A binder for this site on a bacterial universal stress protein had to reconcile different kinds of chemistry: nonpolar side chains that favor burial, strand backbones that seek hydrogen bonds, and charged groups that need water or a countercharge. The starting point was a 63-residue minibinder with two helices and two strands.

Target sequence: MFHPQNILVPTDFSADSDQAFRTAQSIASRYHARIFLLHVINSVVQQCVADYSINKSIADRLLSESIVFSNEKLQETIDKNQGIGNIKVIYNVRRGKPYEEILEEAVQRDVDLIIIASHGKTGLRKYFIGSVAEKVIKEAKCPVLLLRSRGEEEVLLCIL

Starting binder: MKEFIKEVLEANGVDPSDILDVILDDIFELLKSDPDLEVDLIIPSKDPNKPDPIQFSFGKKKQ

Backbone model:
Amino acid sequence: MFHPQNILVPTDFSADSDQAFRTAQSIASRYHARIFLLHVINSVVQQCVADYSINKSIADRLLSESIVFSNEKLQETIDKNQGIGNIKVIYNVRRGKPYEEILEEAVQRDVDLIIIASHGKTGLRKYFIGSVAEKVIKEAKCPVLLLRSRGEEEVLLCIL
Amino acid sequence: MKEFIKEVLEANGVDPSDILDVILDDIFELLKSDPDLEVDLIIPSKDPNKPDPIQFSFGKKKQ
């Protein structure tokens, strides 16, 4: 029977994605599963920087710093959401279109459950729901849990 | 509610496994701890004639 062993959690370092990660930890502890925590550096943003950069070496440096920053934020996310128990968390940074890279990571890691938040870093719920989550839901080959948080009361939930 | 979800999955050719029972229990526990949370469970279709995934929504739909 289906027994999740590899859970994928995309993150954009927002409070909503942190909730998805904490939810994944709760589920992983029940199944002794491991978590893959993924951040995708959006290639559209990279291309805009490359197209408008005066100096190519400055653009390359900005990309390198973005990768370093992303890895630091991933470690920070793990550290601040350290749960009870010994849940194995593996983090990764990819570059590309978020939904494509999420699906590719799912294939490479033999992911059997995706837990994704509906809202992203911008706080504009409709943006995250309308682009990344929708495409992941349509193309995923495994079950997906989509977490949607309501309004300003969500801040209180993070405290609990 | 579990029986309904299982019937919908079976009608669409998806095996409602023991894992769906456990995932549903986890969803219900999340909803108890956070009554304002909404959760969608999306199950991919294996039927090429029905390519759209099956989606179940949980939480406060009213209001």

All structures and outcomes here were computed predictions, with no measured affinities behind them. Each round applied swaps to the template, the best binder up to that point. Swapped residues always belong to the binder, and residues numbered above 63 to the target.

## Round 1

Leucine in place of Ile23 and valine in place of Glu38 were predicted to be strongly beneficial. Ile23, in the second helix, had only grazed the target, whereas leucine nestled against target Phe2, Leu113 and Leu145. In the first strand, Val38 gave up salt bridges to Arg148 and Arg150 but kept the backbone hydrogen bond to Arg148, and packed against both arginines and Leu156. Better nonpolar packing probably outweighed the lost charge pairs, although the pose also shifted and neither swap was isolated. Both entered the template.

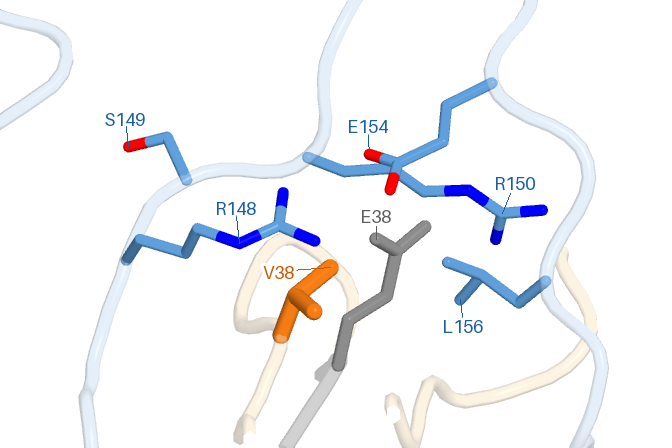
Valine in place of Glu38 near target Arg148, Arg150 and Leu156, with the old side chain gray, the new one orange and target residues blue. Throughout, dashed lines are the polar contacts of just the one model drawn; some don't hold up in repeat predictions, and the text doesn't count them.

## Round 2

Valine in place of Ile42, with arginine in place of Gln55, was predicted to be neutral. Val42 retained contact with Ile137 and the backbone bond to Val144 but no longer packed against the latter. Arg55, replacing a residue with no stable target contact, formed a salt bridge to Glu134 while approaching the like charge of Arg148. Gains and losses may have cancelled, and the template stood.

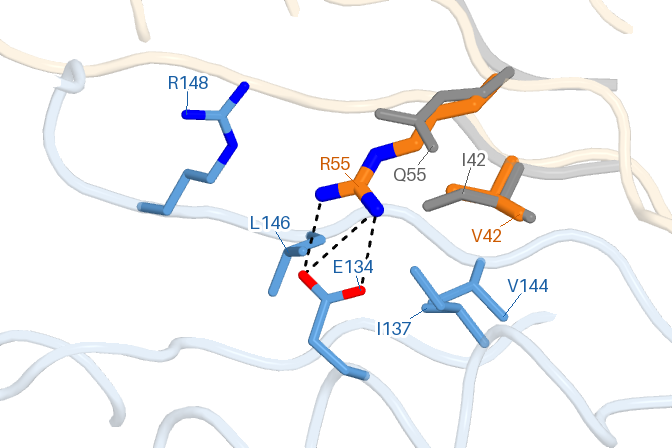
Valine in place of Ile42 and arginine in place of Gln55, with target Glu134, Ile137, Val144 and Arg148.

## Round 3

Aspartate in place of Ile19, leucine in place of Val22 and valine in place of Ile42 were expected to enhance affinity. Ile19 had rested on target Phe2 and Pro143; aspartate kept the former contact and hydrogen-bonded to target His3. Position 22 moved from target Phe2 and Tyr31 to target Arg30, and Val42 behaved as before. Binder Leu9 and Leu20 also closed on target Phe2. This rearrangement may have explained the gain, and all three swaps were carried forward.

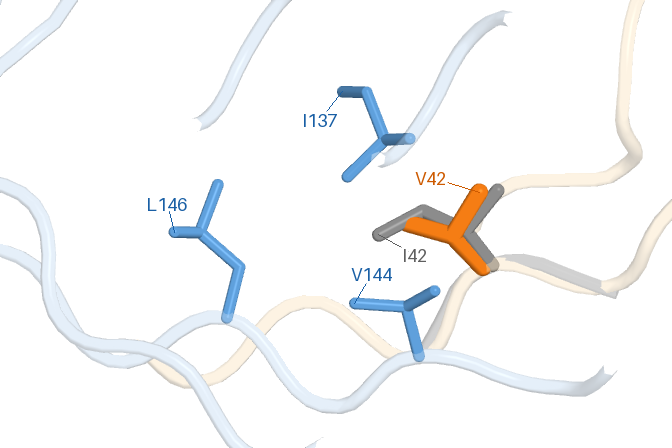
Valine in place of Ile42, with target Ile137, Val144 and Leu146.

## Round 4

Glutamine in place of Asp19 and threonine in place of Ser57 were predicted to weaken binding. Gln19 exchanged the hydrogen bond to target His3 for a backbone hydrogen bond to target Tyr31. Thr57 preserved backbone pairing with Leu157, but binder Phe28 and Leu31 lost Ile159. Either loss could have mattered, and the template was retained.

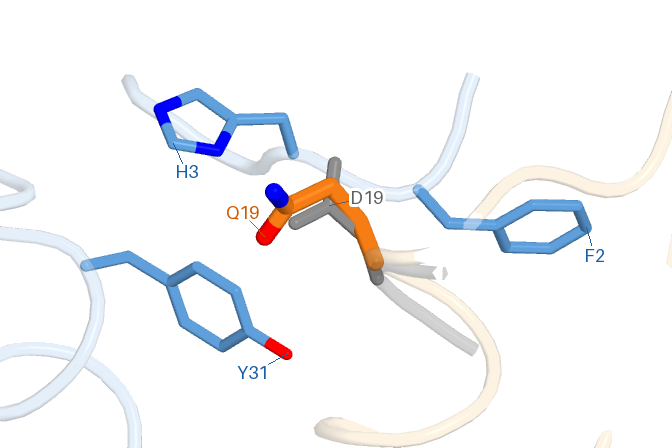
Glutamine in place of Asp19, with target Phe2, His3 and Tyr31.

## Round 5

Asparagine in place of Asp19, methionine in place of Phe28 and alanine in place of Gly59 were predicted to be deleterious. Asn19 hydrogen-bonded to the backbone of target Phe2 instead of to target His3, and position 28 moved from Ile159 to Leu160. Glycine had paired with the backbone of Leu157 and Ile159, whereas alanine paired with Cys158, suggesting a disturbed strand alignment. None was kept.

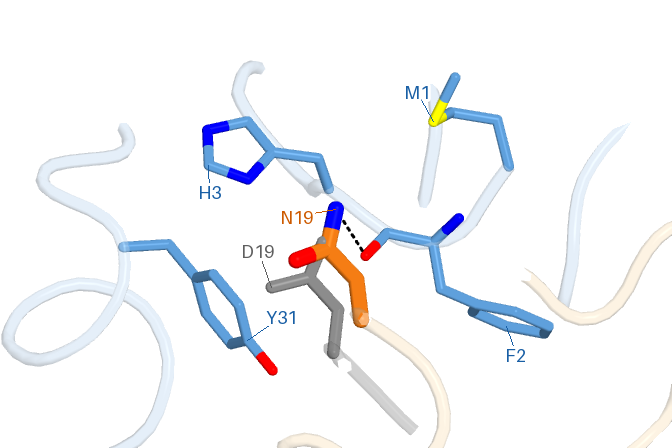
Asparagine in place of Asp19, with target Met1, Phe2, His3 and Tyr31.

## Round 6

Asparagine in place of Leu37 and glutamate in place of Val38 were expected to reduce affinity sharply. Asn37 lacked leucine's packing against Leu147. Glu38 kept the backbone bond to Arg148 but lost Arg150 and Leu156, and formed no salt bridge in the shifted pose. This stretch apparently suited nonpolar side chains, and the template kept them.

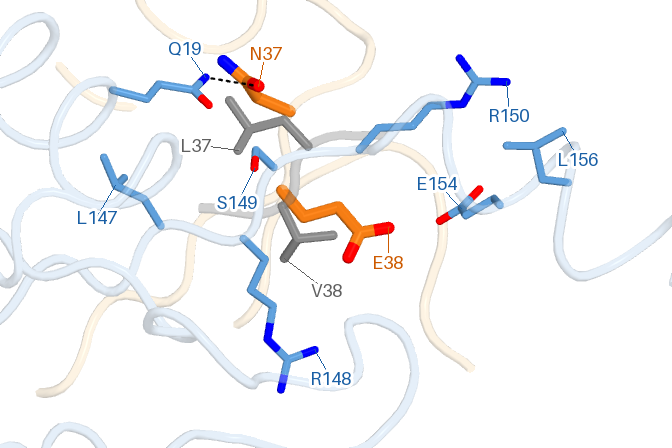
Glutamate in place of Val38 and asparagine in place of Leu37, with target Leu147, Arg148, Arg150 and Leu156.

## Round 7

With tyrosine in place of Leu22, isoleucine in place of Ser57 and aspartate in place of Lys60, binding was predicted to weaken greatly. Tyrosine lay against target Arg30, as leucine had. However, position 57 lost its backbone bond to Leu157, and position 60 its backbone bond to Arg150. A loosened second strand was the likely cause, and the swaps were discarded.

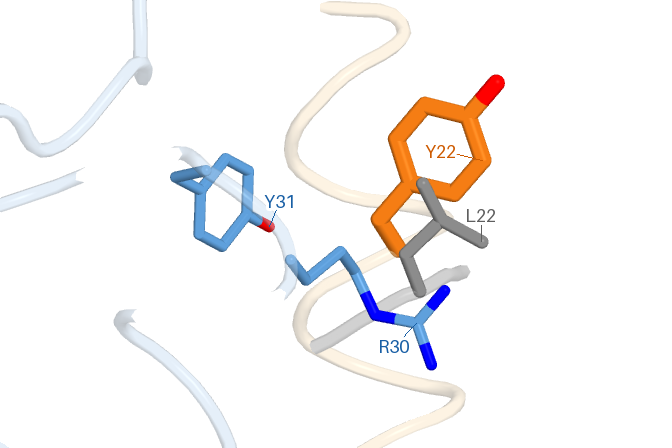
Tyrosine in place of Leu22, with target Arg30 and Tyr31.

## Round 8

Glutamine in place of Asp26 and arginine in place of Gln55 were predicted to strengthen binding. Gln26 still lay against target Ile27 and Arg30, but traded a salt bridge with that arginine for a hydrogen bond to target Ser26. Arg55 again paired with Glu134 near Arg148. The neutral result of round 2 hinted that the longer, uncharged glutamine contributed, although the different background left this uncertain. Both swaps joined the template.

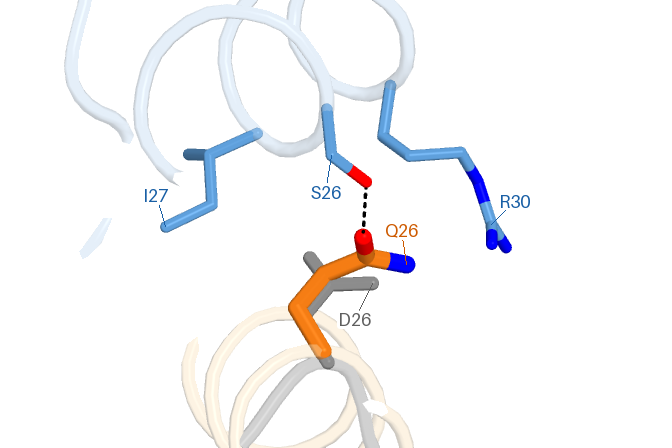
Glutamine in place of Asp26, with target Ser26, Ile27 and Arg30.

## Round 9

Isoleucine in place of Phe58 and glutamate in place of Gly59 were predicted to be deleterious. The aromatic ring had covered Leu157, while isoleucine found no lasting partner. Glu59 gained a salt bridge to Arg150 but lost the backbone bonds to Leu157 and Ile159, apparently a poor exchange. Neither was adopted.

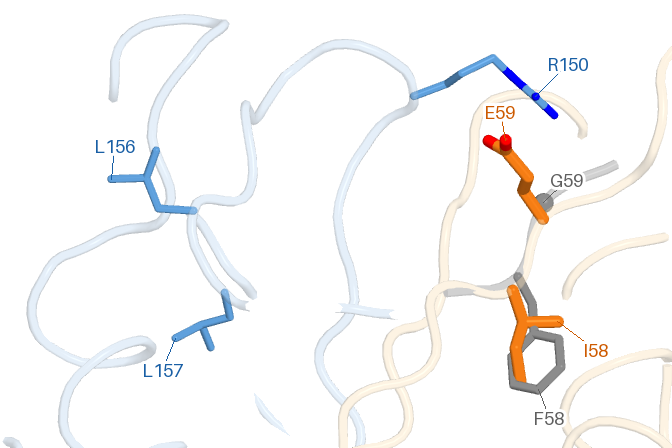
Glutamate in place of Gly59 and isoleucine in place of Phe58, with target Arg150, Leu156 and Leu157.

## Round 10

Threonine in place of Ser57, together with glutamate in place of Gly59, was expected to reduce affinity. Glu59 again reached Arg150, but both positions lost their backbone pairing with the target. Threonine had preserved that pairing in round 4, which made glutamate the likelier cause. The template was unchanged.

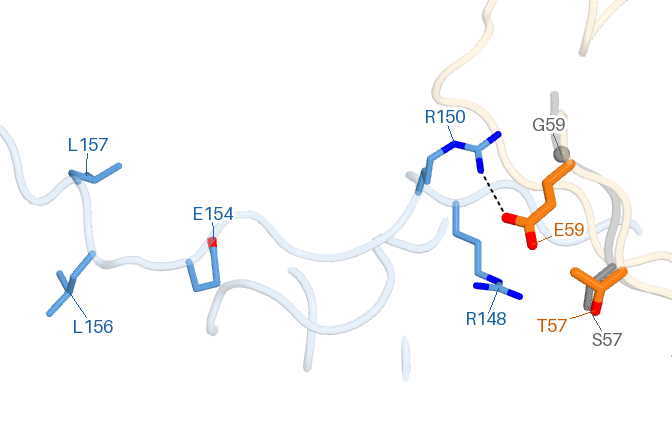
Glutamate in place of Gly59 and threonine in place of Ser57, with target Arg148, Arg150 and Leu157.

## Round 11

Asparagine in place of Ser17 and glutamate in place of Gly59 were predicted to be strongly deleterious. Asn17, in a loop, made fuller contact with target Phe2 than serine had. Glu59 once more traded strand pairing for the salt bridge, and binder Met1 and Phe28 lost Ile159, suggesting that the disruption spread to nearby packing. Both swaps were dropped.

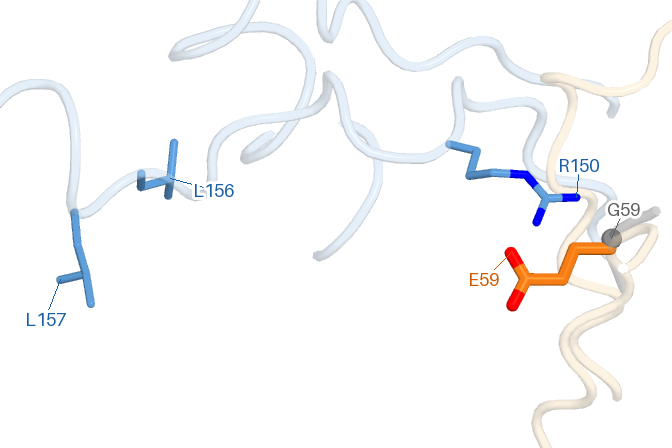
Glutamate in place of Gly59, with target Arg150, Leu156 and Leu157.

## Round 12

A large loss of affinity was expected with asparagine in place of Ser17.

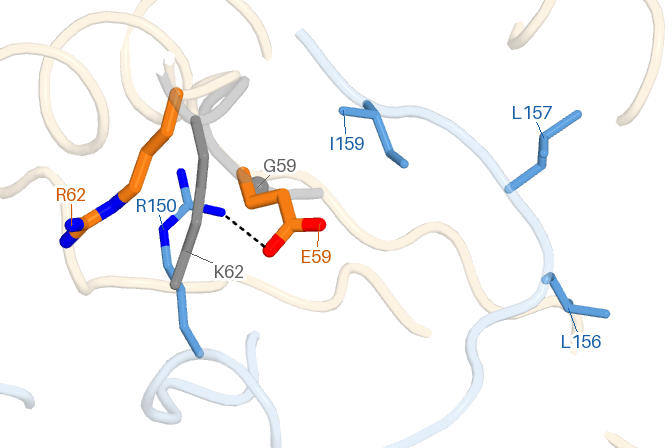
Glutamate in place of Gly59 and arginine in place of Lys62, with target Arg150, Leu157 and Ile159.

## Round 13

Methionine in place of Phe28, glutamate in place of Gly59 and arginine in place of Lys62 were predicted to weaken binding. Methionine failed to replace the ring's contact with Ile159. The other two swaps had also accompanied Asn17 in round 12, so that round's loss belonged to all three together. In both designs, Glu59 exchanged backbone pairing for the Arg150 salt bridge, and Arg62 brought a like charge close to Arg150, against which lysine had packed. Lost pairing and repulsion plausibly contributed, and neither design replaced the template.

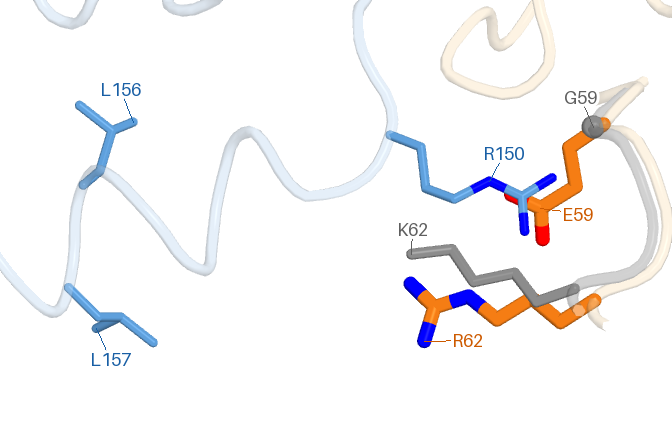
Glutamate in place of Gly59 and arginine in place of Lys62, with target Arg150, Leu156 and Leu157.

## Round 14

Phenylalanine in place of Leu20, methionine in place of Leu23 and tyrosine in place of Val42 were expected to reduce affinity. Phe20 stayed against target Phe2, Met23 added packing against target Phe2, Ile27 and Tyr31, and Tyr42 reached Leu146. Yet binder Leu9 and Asp19 lost target Phe2. Crowding was possible, but the contacts gave no clear explanation. The template stood.

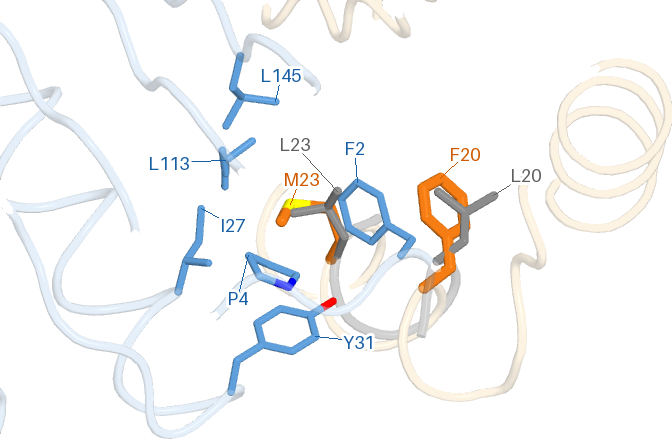
Methionine in place of Leu23 and phenylalanine in place of Leu20, with target Phe2, Ile27 and Tyr31.

## Round 15

Asparagine in place of Asp15, with glutamate in place of both Val38 and Lys62, was predicted to weaken binding greatly. Position 15 lost a glancing contact with target Phe2, and position 62 left Arg150. Glu38 formed a salt bridge to Arg148 but forfeited valine's packing against Ser149, Arg150 and Leu156. Complementary charge again seemed a poor substitute for packing, and none of the swaps was kept.

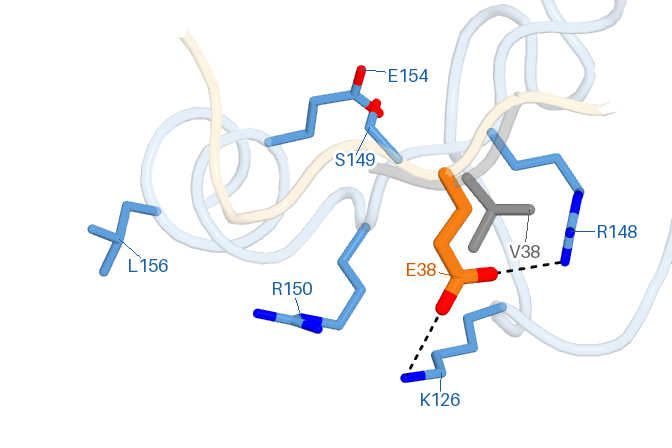
Glutamate in place of Val38, with target Arg148, Ser149, Arg150 and Leu156.

## Round 16

Tyrosine in place of Val14, serine in place of Val39 and tyrosine in place of Phe56 were predicted to be strongly deleterious. Position 14 lost target Phe2, as did binder Leu9 and Asp19. Ser39, like valine, only brushed the target, and Tyr56 retained Leu157. Poorer burial of target Phe2 may have been responsible, though the added hydroxyls could also have disturbed the binder's own fold. The template was retained.

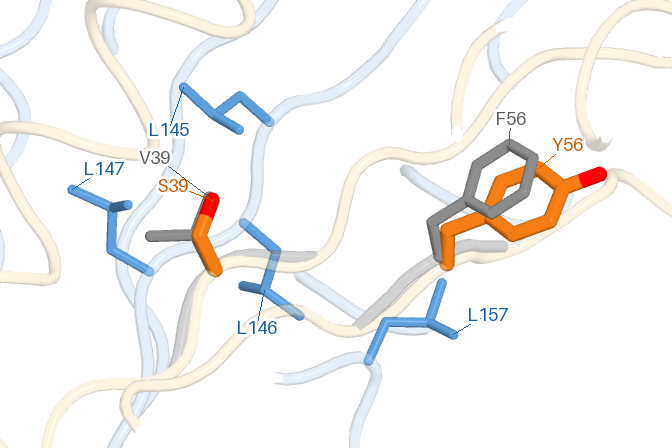
Serine in place of Val39 and tyrosine in place of Phe56, with target Leu145, Leu146, Leu147 and Leu157.

## The resulting design

The best design was the template established in round 8, carrying Asp19, Leu22, Leu23, Gln26, Val38, Val42 and Arg55. Together these swaps were predicted to strengthen binding greatly over the start.

Final binder: MKEFIKEVLEANGVDPSDDLDLLLDQIFELLKSDPDLVVDLVIPSKDPNKPDPIRFSFGKKKQ

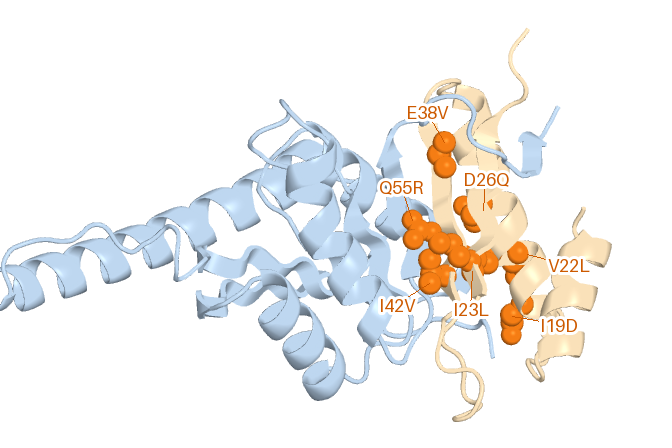
The final complex, with the target pale blue, the binder pale orange and side chains that differ from the start as orange spheres.

The predictions favored a binder that paired its backbone with two target segments and supported both with nonpolar packing. In the first strand, positions 38, 40 and 42 bonded to Arg148, Leu146 and Val144, with hydrophobic side chains preferred at 37 and 38 and valine sufficient at 42. In the second, Ser57 and Gly59 paired with the segment from Leu157 to Ile159, which binder Met1, Phe28, Leu31, Phe56 and Phe58 covered. Glycine was preferred at 59.

Elsewhere, the models favored aliphatic residues at binder positions 9, 14 and 20 around target Phe2, leucine at 22 and 23, aspartate at 19 for target His3, and glutamine at 26 for target Ser26, accompanied by arginine at 55 for Glu134. Because swaps came in groups, these individual preferences remained inferences. The predictions most consistently disfavored glutamate at 38 or 59, where a salt bridge, when it formed, came at the expense of packing or backbone hydrogen bonds.